Mutating a minibinder against a Limnobacter sigma factor domain protein

The target is an RNA polymerase sigma factor 70 region 4 type 2 domain-containing protein from unclassified Limnobacter.

Target sequence: MKHIEQKLVNWGEWMRRREDNGLGFGNSPMARLMGASARVDACSSVPVDEIEASKTDSAVQSLPRNLRQYADLWFVQQLPVREVARKGGCGTATVQVRIDQVVLGVARWFEARHQLIEQAKRMSEKKTISSLDTKHV

Starting minibinder: SDEEELARLKKKFIKLLSQLIELLASSESDDDEELDRIVDQLLLVVDEARRVLRRMASSASFSASSNFQYPFNSSDIIDWLINQYNKANQ

In silico complex, binder last:
Amino acid sequence: MKHIEQKLVNWGEWMRRREDNGLGFGNSPMARLMGASARVDACSSVPVDEIEASKTDSAVQSLPRNLRQYADLWFVQQLPVREVARKGGCGTATVQVRIDQVVLGVARWFEARHQLIEQAKRMSEKKTISSLDTKHV
Amino acid sequence: SDEEELARLKKKFIKLLSQLIELLASSESDDDEELDRIVDQLLLVVDEARRVLRRMASSASFSASSNFQYPFNSSDIIDWLINQYNKANQ
């Protein structure tokens, strides 16, 4: 799940940069500077993978509406857990459950995507092999 | 109705899957924007089909006694829809 969390962190950075006119401060610059990491400059200097972020955005869009809200509040806006709980109308323990559900839902989306592409590849290879069989040596 | 909606989603899946198979047979890259667009649309159909099937299972009266009927993860929906594609192309 760490790799899925990394995809969501990358997606959140991509979303912040798109919503900001080039400043990189979405709706939560205080949480970004104060609460996200004292080492945010070292981590935030990593280039955003825009192709990966676009796929992760598709995964987030597949989530139920309430989970999409938590994904935005936590990964894009980077709000403290108490602020996420307040906006979600729940306790802080529930916030962690919802974030885990976001991560799991995105993981399942990538698994489903991989399965679909692999099955389509097998089906296309069956047609290609049949075409090659008509080619004599 | 839910049955009509499911039938419509099945037809949409078959059409999109045919497009994906043709794209892959042309030996284009997996990172092609066209591939990603078609795959995104296919996964939306899978998600919608899952929601329809969940509604149909709930309206079958006692959903508590039918919790065993919930093998509705995306993998199972994809397998079922691919079987529908294979039947339609026989």
């Amino acid at each position: 799940m760490k790799h899925i969390e990394q995809k969501l962190v990358n997606w959140g950075e991509w979303m912040r940069r798109r919503e900001d006119n080039g400043l990189g401060f979405g709706n939560s610059p205080m949480a970004r500077l104060m609460g996200a990491s004292a080492r945010v400059d070292a981590c935030s200097s990593v280039p955003v993978d825009e192709i990966e972020a676009s796929k992760t955005d598709s995964a987030v869009q597949s989530l139920p509406r309430n989970l999409r809200q938590y994904a935005d509040l936590w990964f894009v806006q980077q709000l403290p857990v108490r602020e996420v709980a307040r906006k979600g109308g729940c306790g802080t323990a529930t916030v962690q459950v919802r974030i885990d559900q976001v991560v799991l839902g995105v993981a399942r989306w990538f698994e489903a995507r991989h399965q679909l592409i692999e099955q389509a590849k097998r089906m296309s290879e069956k047609k290609t092999i049949s075409s090659l069989d008509t080619k004599h040596v | 109705s839910d049955e009509e909606e499911l039938a419509r989603l099945k037809k949409k899946f078959i059409k999109l899957l045919s497009q994906l198979i043709e794209l892959l047979a042309s030996s284009e890259s997996d990172d092609d924007e066209e591939l990603d667009r078609i795959v995104d649309q296919l996964l939306l159909v899978v998600d919608e089909a899952r929601r329809v099937l969940r509604r149909m299972a709930s309206s079958a009266s006692f959903s508590a006694s039918s919790n065993f009927q919930y093998p509705f993860n995306s993998s199972d929906i994809i397998d079922w829809l691919i079987n529908q594609y294979n039947k339609a192309n026989q």

Nothing here is measured: both the structures and the effects of the mutations are computed predictions.

What does Leu42→Ile + Asn73→Thr do? Leu42, in binder helix 2, grazes the target's Leu116, while loop residue Asn73 has no lasting contact. The mutant scores level with the parent, which stays. Ile42 rests on Leu116, but the binder's Phe13 loses that contact, so gains and losses may cancel.

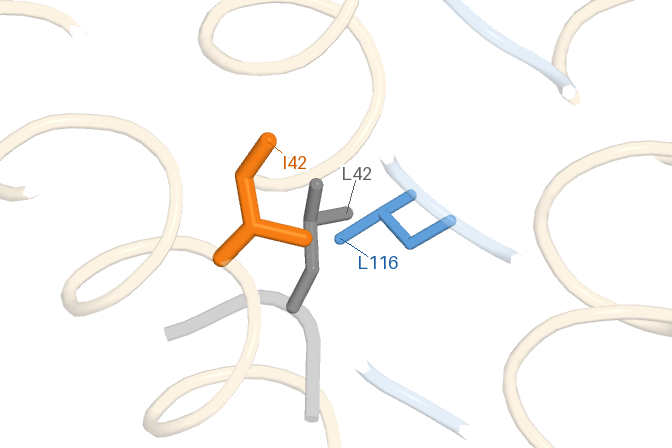
Leu42→Ile beside Leu116, with the old side chain gray, the new one orange and the target blue. Each close-up shows one of several predicted models, with close polar atoms joined by dashes; the discussion ignores those that don't recur across predictions.

What about Ile21→Pro + Val39→Gln? Ile21, in helix 1, covers the target's Ala120, Met123 and Ser124, and Val39, in helix 2, meets its Arg113 and Ile117. The mutant scores far below the parent. Pro21 loses Met123, while Gln39 keeps both partners. Proline probably disturbs the helix, though polar glutamine may also suit Ile117 poorly.

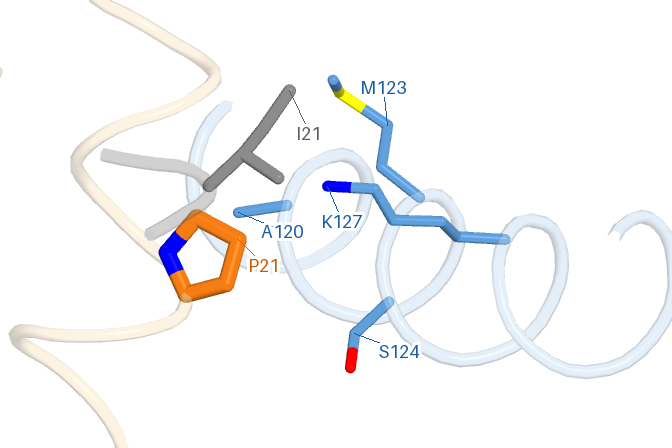
Ile21→Pro with target Ala120, Met123, Ser124 and Lys127.

How does Leu24→Tyr + Arg50→Gln + Ile78→Val fare, with one mutation per helix? Leu24 touches target Ala120 and Lys121, Arg50 has no regular partner, and Ile78 touches target Ala112, Gln115 and Leu116. This is a better predicted binder and becomes the parent. Tyr24 keeps its neighbors, Gln50 brushes target Ser62, and Val78 gives up Gln115. The binder shifts, loosening its hold on target Met123, while its Glu22 and Asp40 form salt bridges to Lys127 and Lys55. The new seating may explain the gain, but no single mutation can be credited.

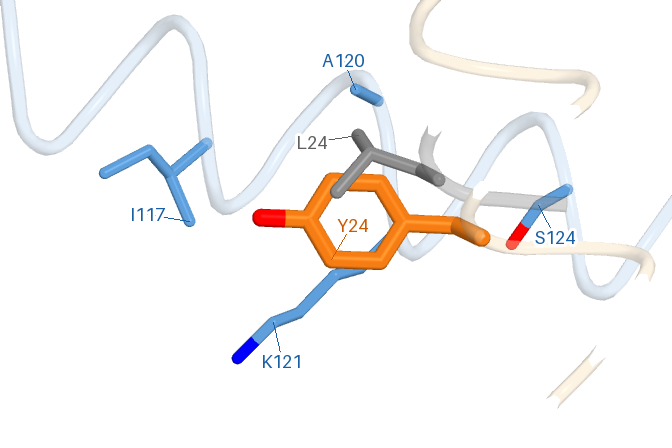
Leu24→Tyr with target Ile117, Ala120, Lys121 and Ser124.

What happens with Leu43→Val + Tyr70→Met + Ser75→Gln? Leu43, in helix 2, nestles among target Trp109, Ala112, Arg113 and Leu116. Loop residue Tyr70 skims the surface, and Ser75, in helix 3, meets target Glu111 and hydrogen-bonds to Gln115. The mutant underperforms in silico. Val43 loses Ala112 and Leu116, Met70 finds no partner, and Gln75 lies against Ala112 without the hydrogen bond. Valine may be too short for this site.

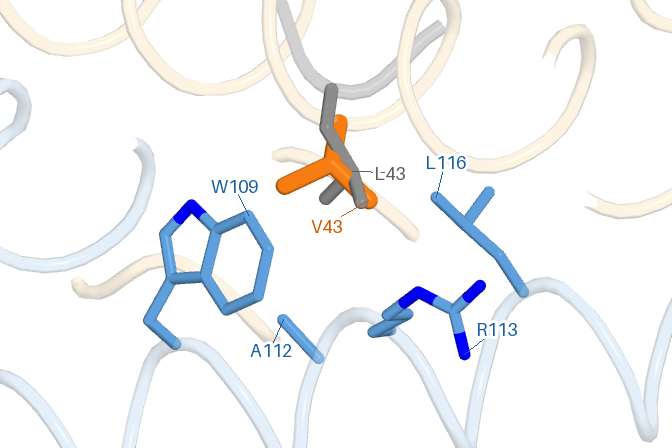
Leu43→Val among target Trp109, Ala112, Arg113 and Leu116.

Does Ile21→Val + Asp79→Tyr change anything? Ile21 still covers target Ala120, Met123 and Ser124, and Asp79, in helix 3, just reaches target Gln115. The prediction hardly moves, so the parent stays. Val21 keeps the same partners, suggesting that a smaller hydrophobic residue suffices, and Tyr79 leans on Gln115 without evident benefit.

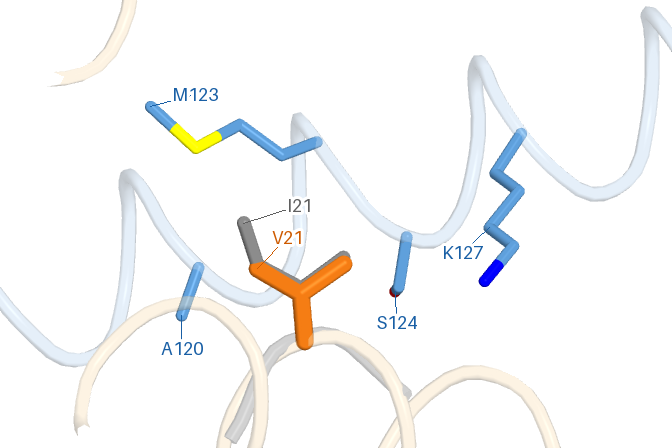
Ile21→Val with target Ala120, Met123, Ser124 and Lys127.

What of Phe13→Trp + Arg54→His + Tyr85→Ile? From helices 1, 2 and 3, the old residues touch target Leu116, Pro64 and Met123, respectively. The result is a poorer predicted binder. Trp13 and Ile85 retain their partners, but His54 leaves Pro64, and binder Asp40 loses its bridge to Lys55. Those losses may contribute.

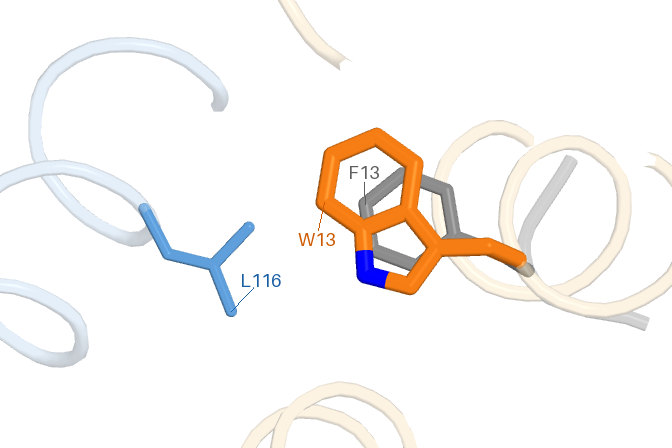
Phe13→Trp beside target Leu116.

How about Phe13→Leu + Glu22→Met in helix 1, where Phe13 rests on target Leu116 and Glu22 pairs with target Lys127? It scores below the parent. Leu13 no longer holds Leu116, and uncharged Met22 only grazes Lys127. Shorter reach and a missing salt bridge are both plausible causes.

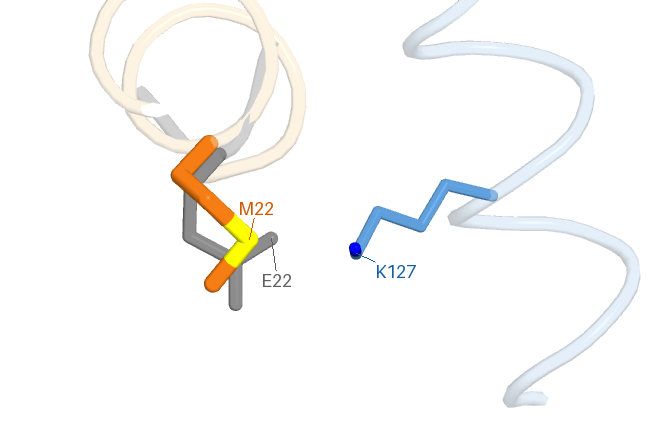
Glu22→Met beside target Lys127.

What comes of Leu43→Tyr + Val78→Met? Both old residues touch target Ala112 and Leu116, and Leu43 also meets Trp109 and Arg113. The mutant is a far poorer predicted binder and cannot be reliably placed on the target. Two larger side chains may overcrowd one patch, but there are no dependable contacts to confirm this.

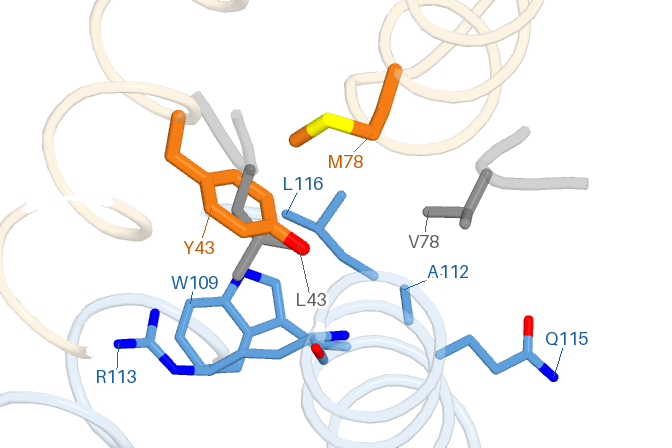
Leu43→Tyr + Val78→Met with target Trp109, Ala112, Arg113 and Leu116.

Where does Asp47→Tyr + Ser74→Tyr + Ile82→Leu land? Asp47, in helix 2, touches target Ser62. In helix 3, Ser74 skims the area around target Trp109, and Ile82 meets target Gln119. The mutant scores far below the parent. Tyr47 and Leu82 keep their partners, and Tyr74 hydrogen-bonds to Ser62 and presses against Trp109. Binder Asp40 loses Lys55, but the contacts do not readily explain so large a drop.

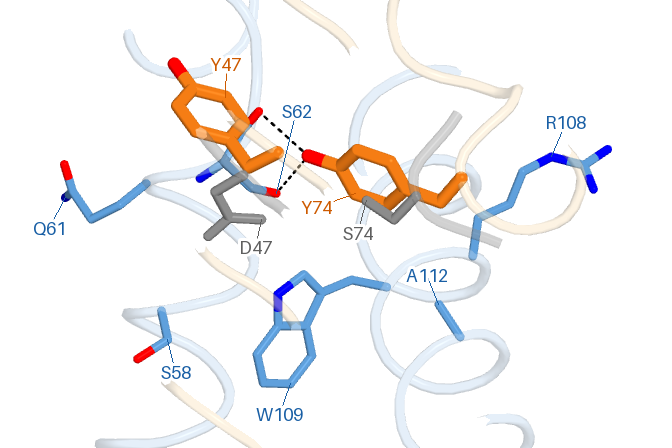
Asp47→Tyr + Ser74→Tyr near target Ser62, Arg108 and Trp109.

What does Arg54→Tyr + Val78→Ile bring? Arg54 lies against target Pro64, and Val78 against target Ala112 and Leu116. The mutant badly underperforms in silico. Tyr54 loses Pro64, as histidine did, Ile78 keeps both partners, and binder Asp40 switches from Lys55 to Arg113. Losing arginine's reach may matter, as may added bulk at position 78.

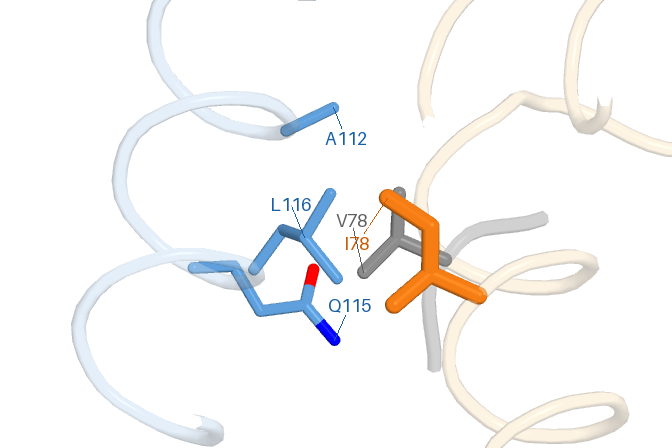
Val78→Ile with target Ala112, Gln115 and Leu116.

How does Ser18→Gly + Gln69→Ser + Tyr70→Gly compare? Ser18, in helix 1, has no regular partner, while in the loop Gln69 hydrogen-bonds to target Gln101 and Tyr70 brushes target Leu67 and Gly105. It scores about the same, and the parent stays. Ser69 only grazes target Leu104 and neither glycine engages, so this parent seems to depend little on those loop contacts.

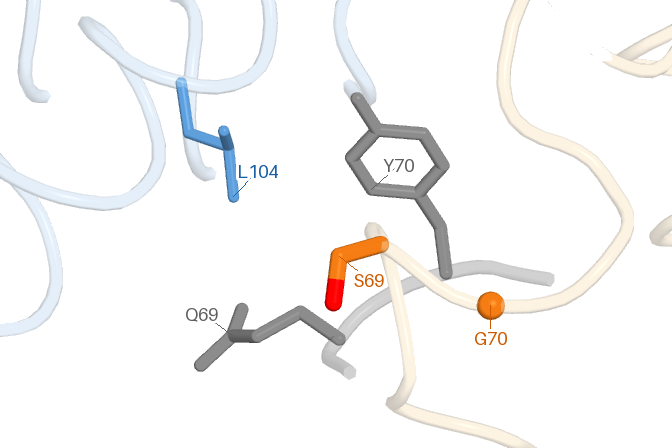
Gln69→Ser + Tyr70→Gly near target Leu104, with the old binder overlaid on the new pose.

And Ser26→Arg + Leu42→Met + Ile82→Leu? Ser26, in helix 1, makes no lasting contact, while Leu42 and Ile82 touch target Leu116 and Gln119. The mutant is on a par with the parent and is not kept. Each position behaves as before, although binder Glu22 loses its bridge to Lys127. These conservative hydrophobic swaps seem tolerated, and that bridge may be dispensable.

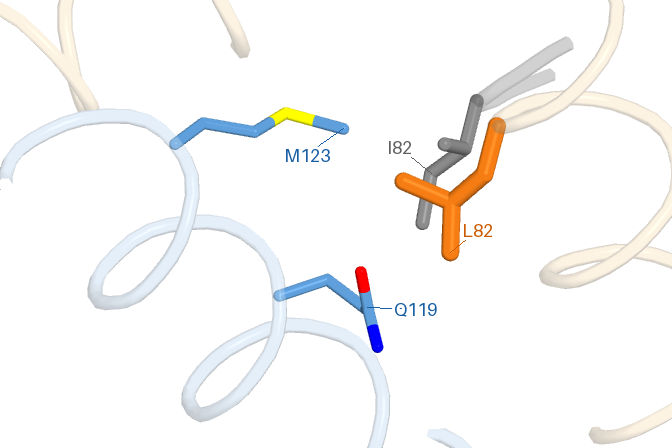
Ile82→Leu with target Gln119 and Met123.

What follows from Leu43→Phe + Gln69→His + Val78→Thr? Leu43 and Val78 share target Ala112 and Leu116, and Gln69 bonds to target Gln101. This is a far poorer predicted binder. Phe43 keeps leucine's partners, His69 disengages, and Thr78 loses Ala112. Since Gln69 was replaceable earlier, a bulky ring or a polar hydroxyl on the hydrophobic patch is the likelier cause.

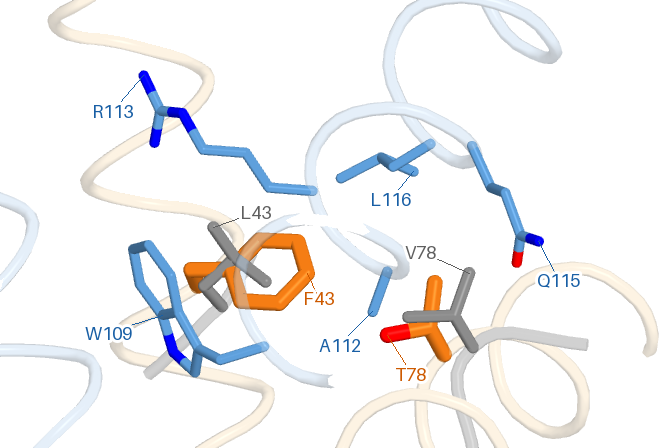
Leu43→Phe + Val78→Thr with target Trp109, Ala112, Arg113 and Leu116.

What about Leu17→Phe + Phe68→Lys? Leu17, in helix 1, only brushes target Ala120 and Met123, and loop residue Phe68 has no regular partner. The mutant outperforms the parent in silico and replaces it. Phe17 spreads across target Leu116, Gln119, Ala120 and Met123, while Lys68 stays unengaged. The ring probably fills space that leucine left open, though a more polar loop could also help.

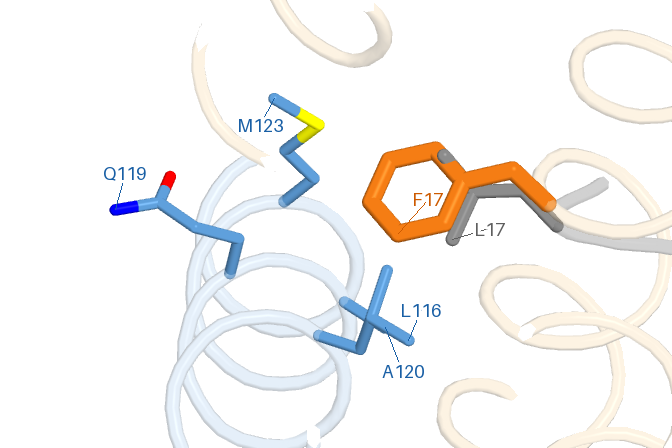
Leu17→Phe with target Leu116, Gln119, Ala120 and Met123.

How does this parent take Leu43→Phe + Asn73→His + Ile82→Thr? Leu43 occupies its usual site, Asn73 now touches target Arg108, and Ile82 meets target Gln119. The mutant scores below the parent. Phe43 and Thr82 keep their partners, but His73 scarcely reaches Arg108. As in the other Phe43 mutant, binder Asp47 leaves Ser62, hinting that the ring nudges helix 2.

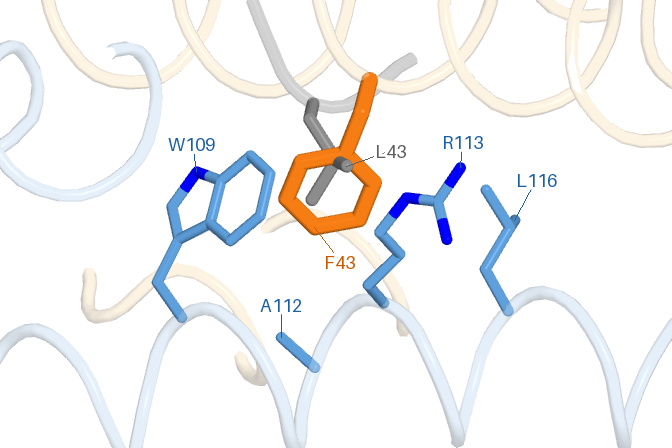
Leu43→Phe among target Trp109, Ala112, Arg113 and Leu116.

What is the effect of Asp47→Phe + Ser74→Asn + Asn86→Ile? Asp47 meets target Ser62, Ser74 skims target Arg108, Trp109 and Ala112, and Asn86, in helix 3, grazes target Met123. The mutant underperforms in silico. Phe47 moves to Trp109 and Ala112, Asn74 settles on Arg108, and Ile86 on Met123. However, the binder's Tyr70 and Asn73 lose contacts and its Arg54 nears the likewise positive Arg108, which may outweigh the added packing.

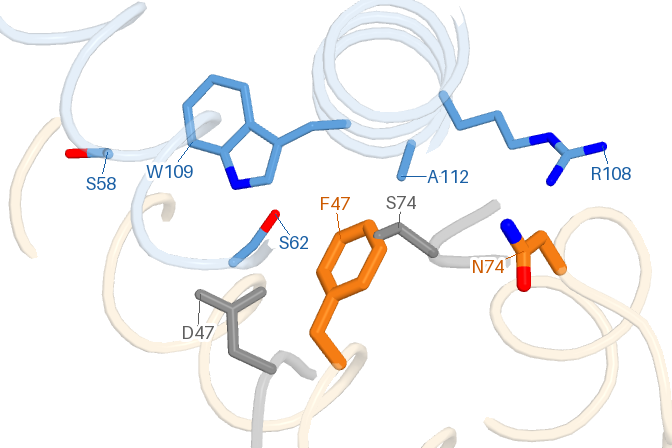
Asp47→Phe + Ser74→Asn near target Ser62, Arg108, Trp109 and Ala112.

How does Gln69→Leu + Ser75→His fare? Gln69 now lightly touches target Arg98 and Gln101, and Ser75 rests on target Glu111. It is a poorer predicted binder. His75 adds a hydrogen bond to target Gln115, but Leu69 disengages and binder Tyr70 loses Pro64 and Leu67. The loop may matter more in this parent than in the previous one.

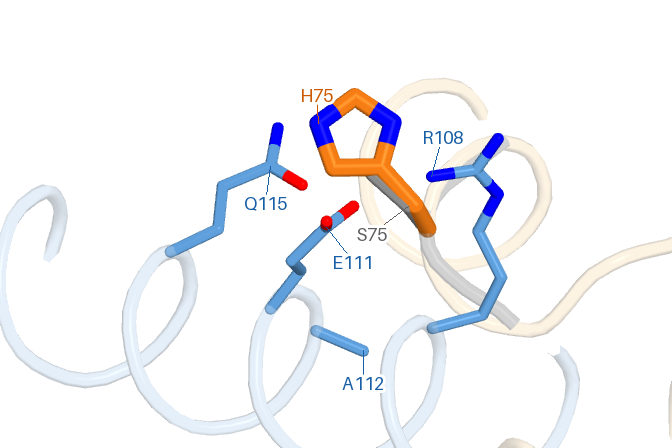
Ser75→His with target Arg108, Glu111, Ala112 and Gln115.

The best design carries Leu17→Phe + Leu24→Tyr + Arg50→Gln + Phe68→Lys + Ile78→Val. It is a far better predicted binder than the start, with a confidently modelled interface.

Final sequence: SDEEELARLKKKFIKLFSQLIELYASSESDDDEELDRIVDQLLLVVDEAQRVLRRMASSASFSASSNKQYPFNSSDIVDWLINQYNKANQ

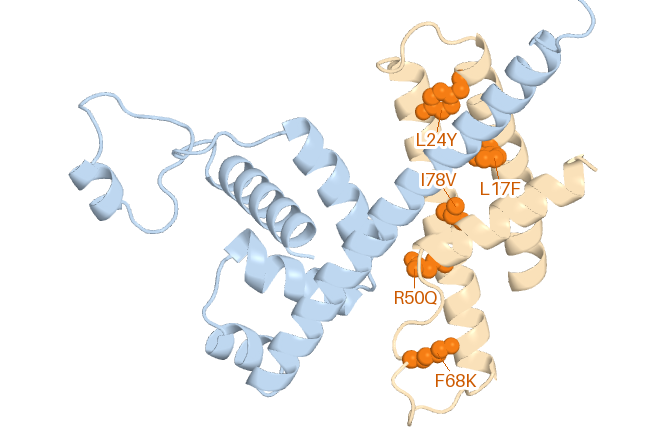
The final complex, with the target pale blue, the binder pale orange and the mutated side chains as orange spheres.

The predictions favor closely fitted hydrophobic side chains along the target helix from Trp109 to Ser124. On the binder, that means leucine at 43 and valine at 78 around target Ala112 and Leu116, phenylalanines at 13 and 17, isoleucine or valine at 21, and Tyr24 beside target Ala120 and Lys121. The binder's Val39, Ile82 and Tyr85 extend this surface. At the edges, its acidic Glu22 and Asp36 meet positive target residues, while Tyr70 and Asn73 bring the loop into contact.

The predictions disfavor resizing Leu43, larger or polar residues at 78, proline within helix 1, aromatics at 47 and replacing Arg54, although each was tested only alongside other mutations. Extra contacts alone are a poor guide, since several mutants gain them and still score below their parent.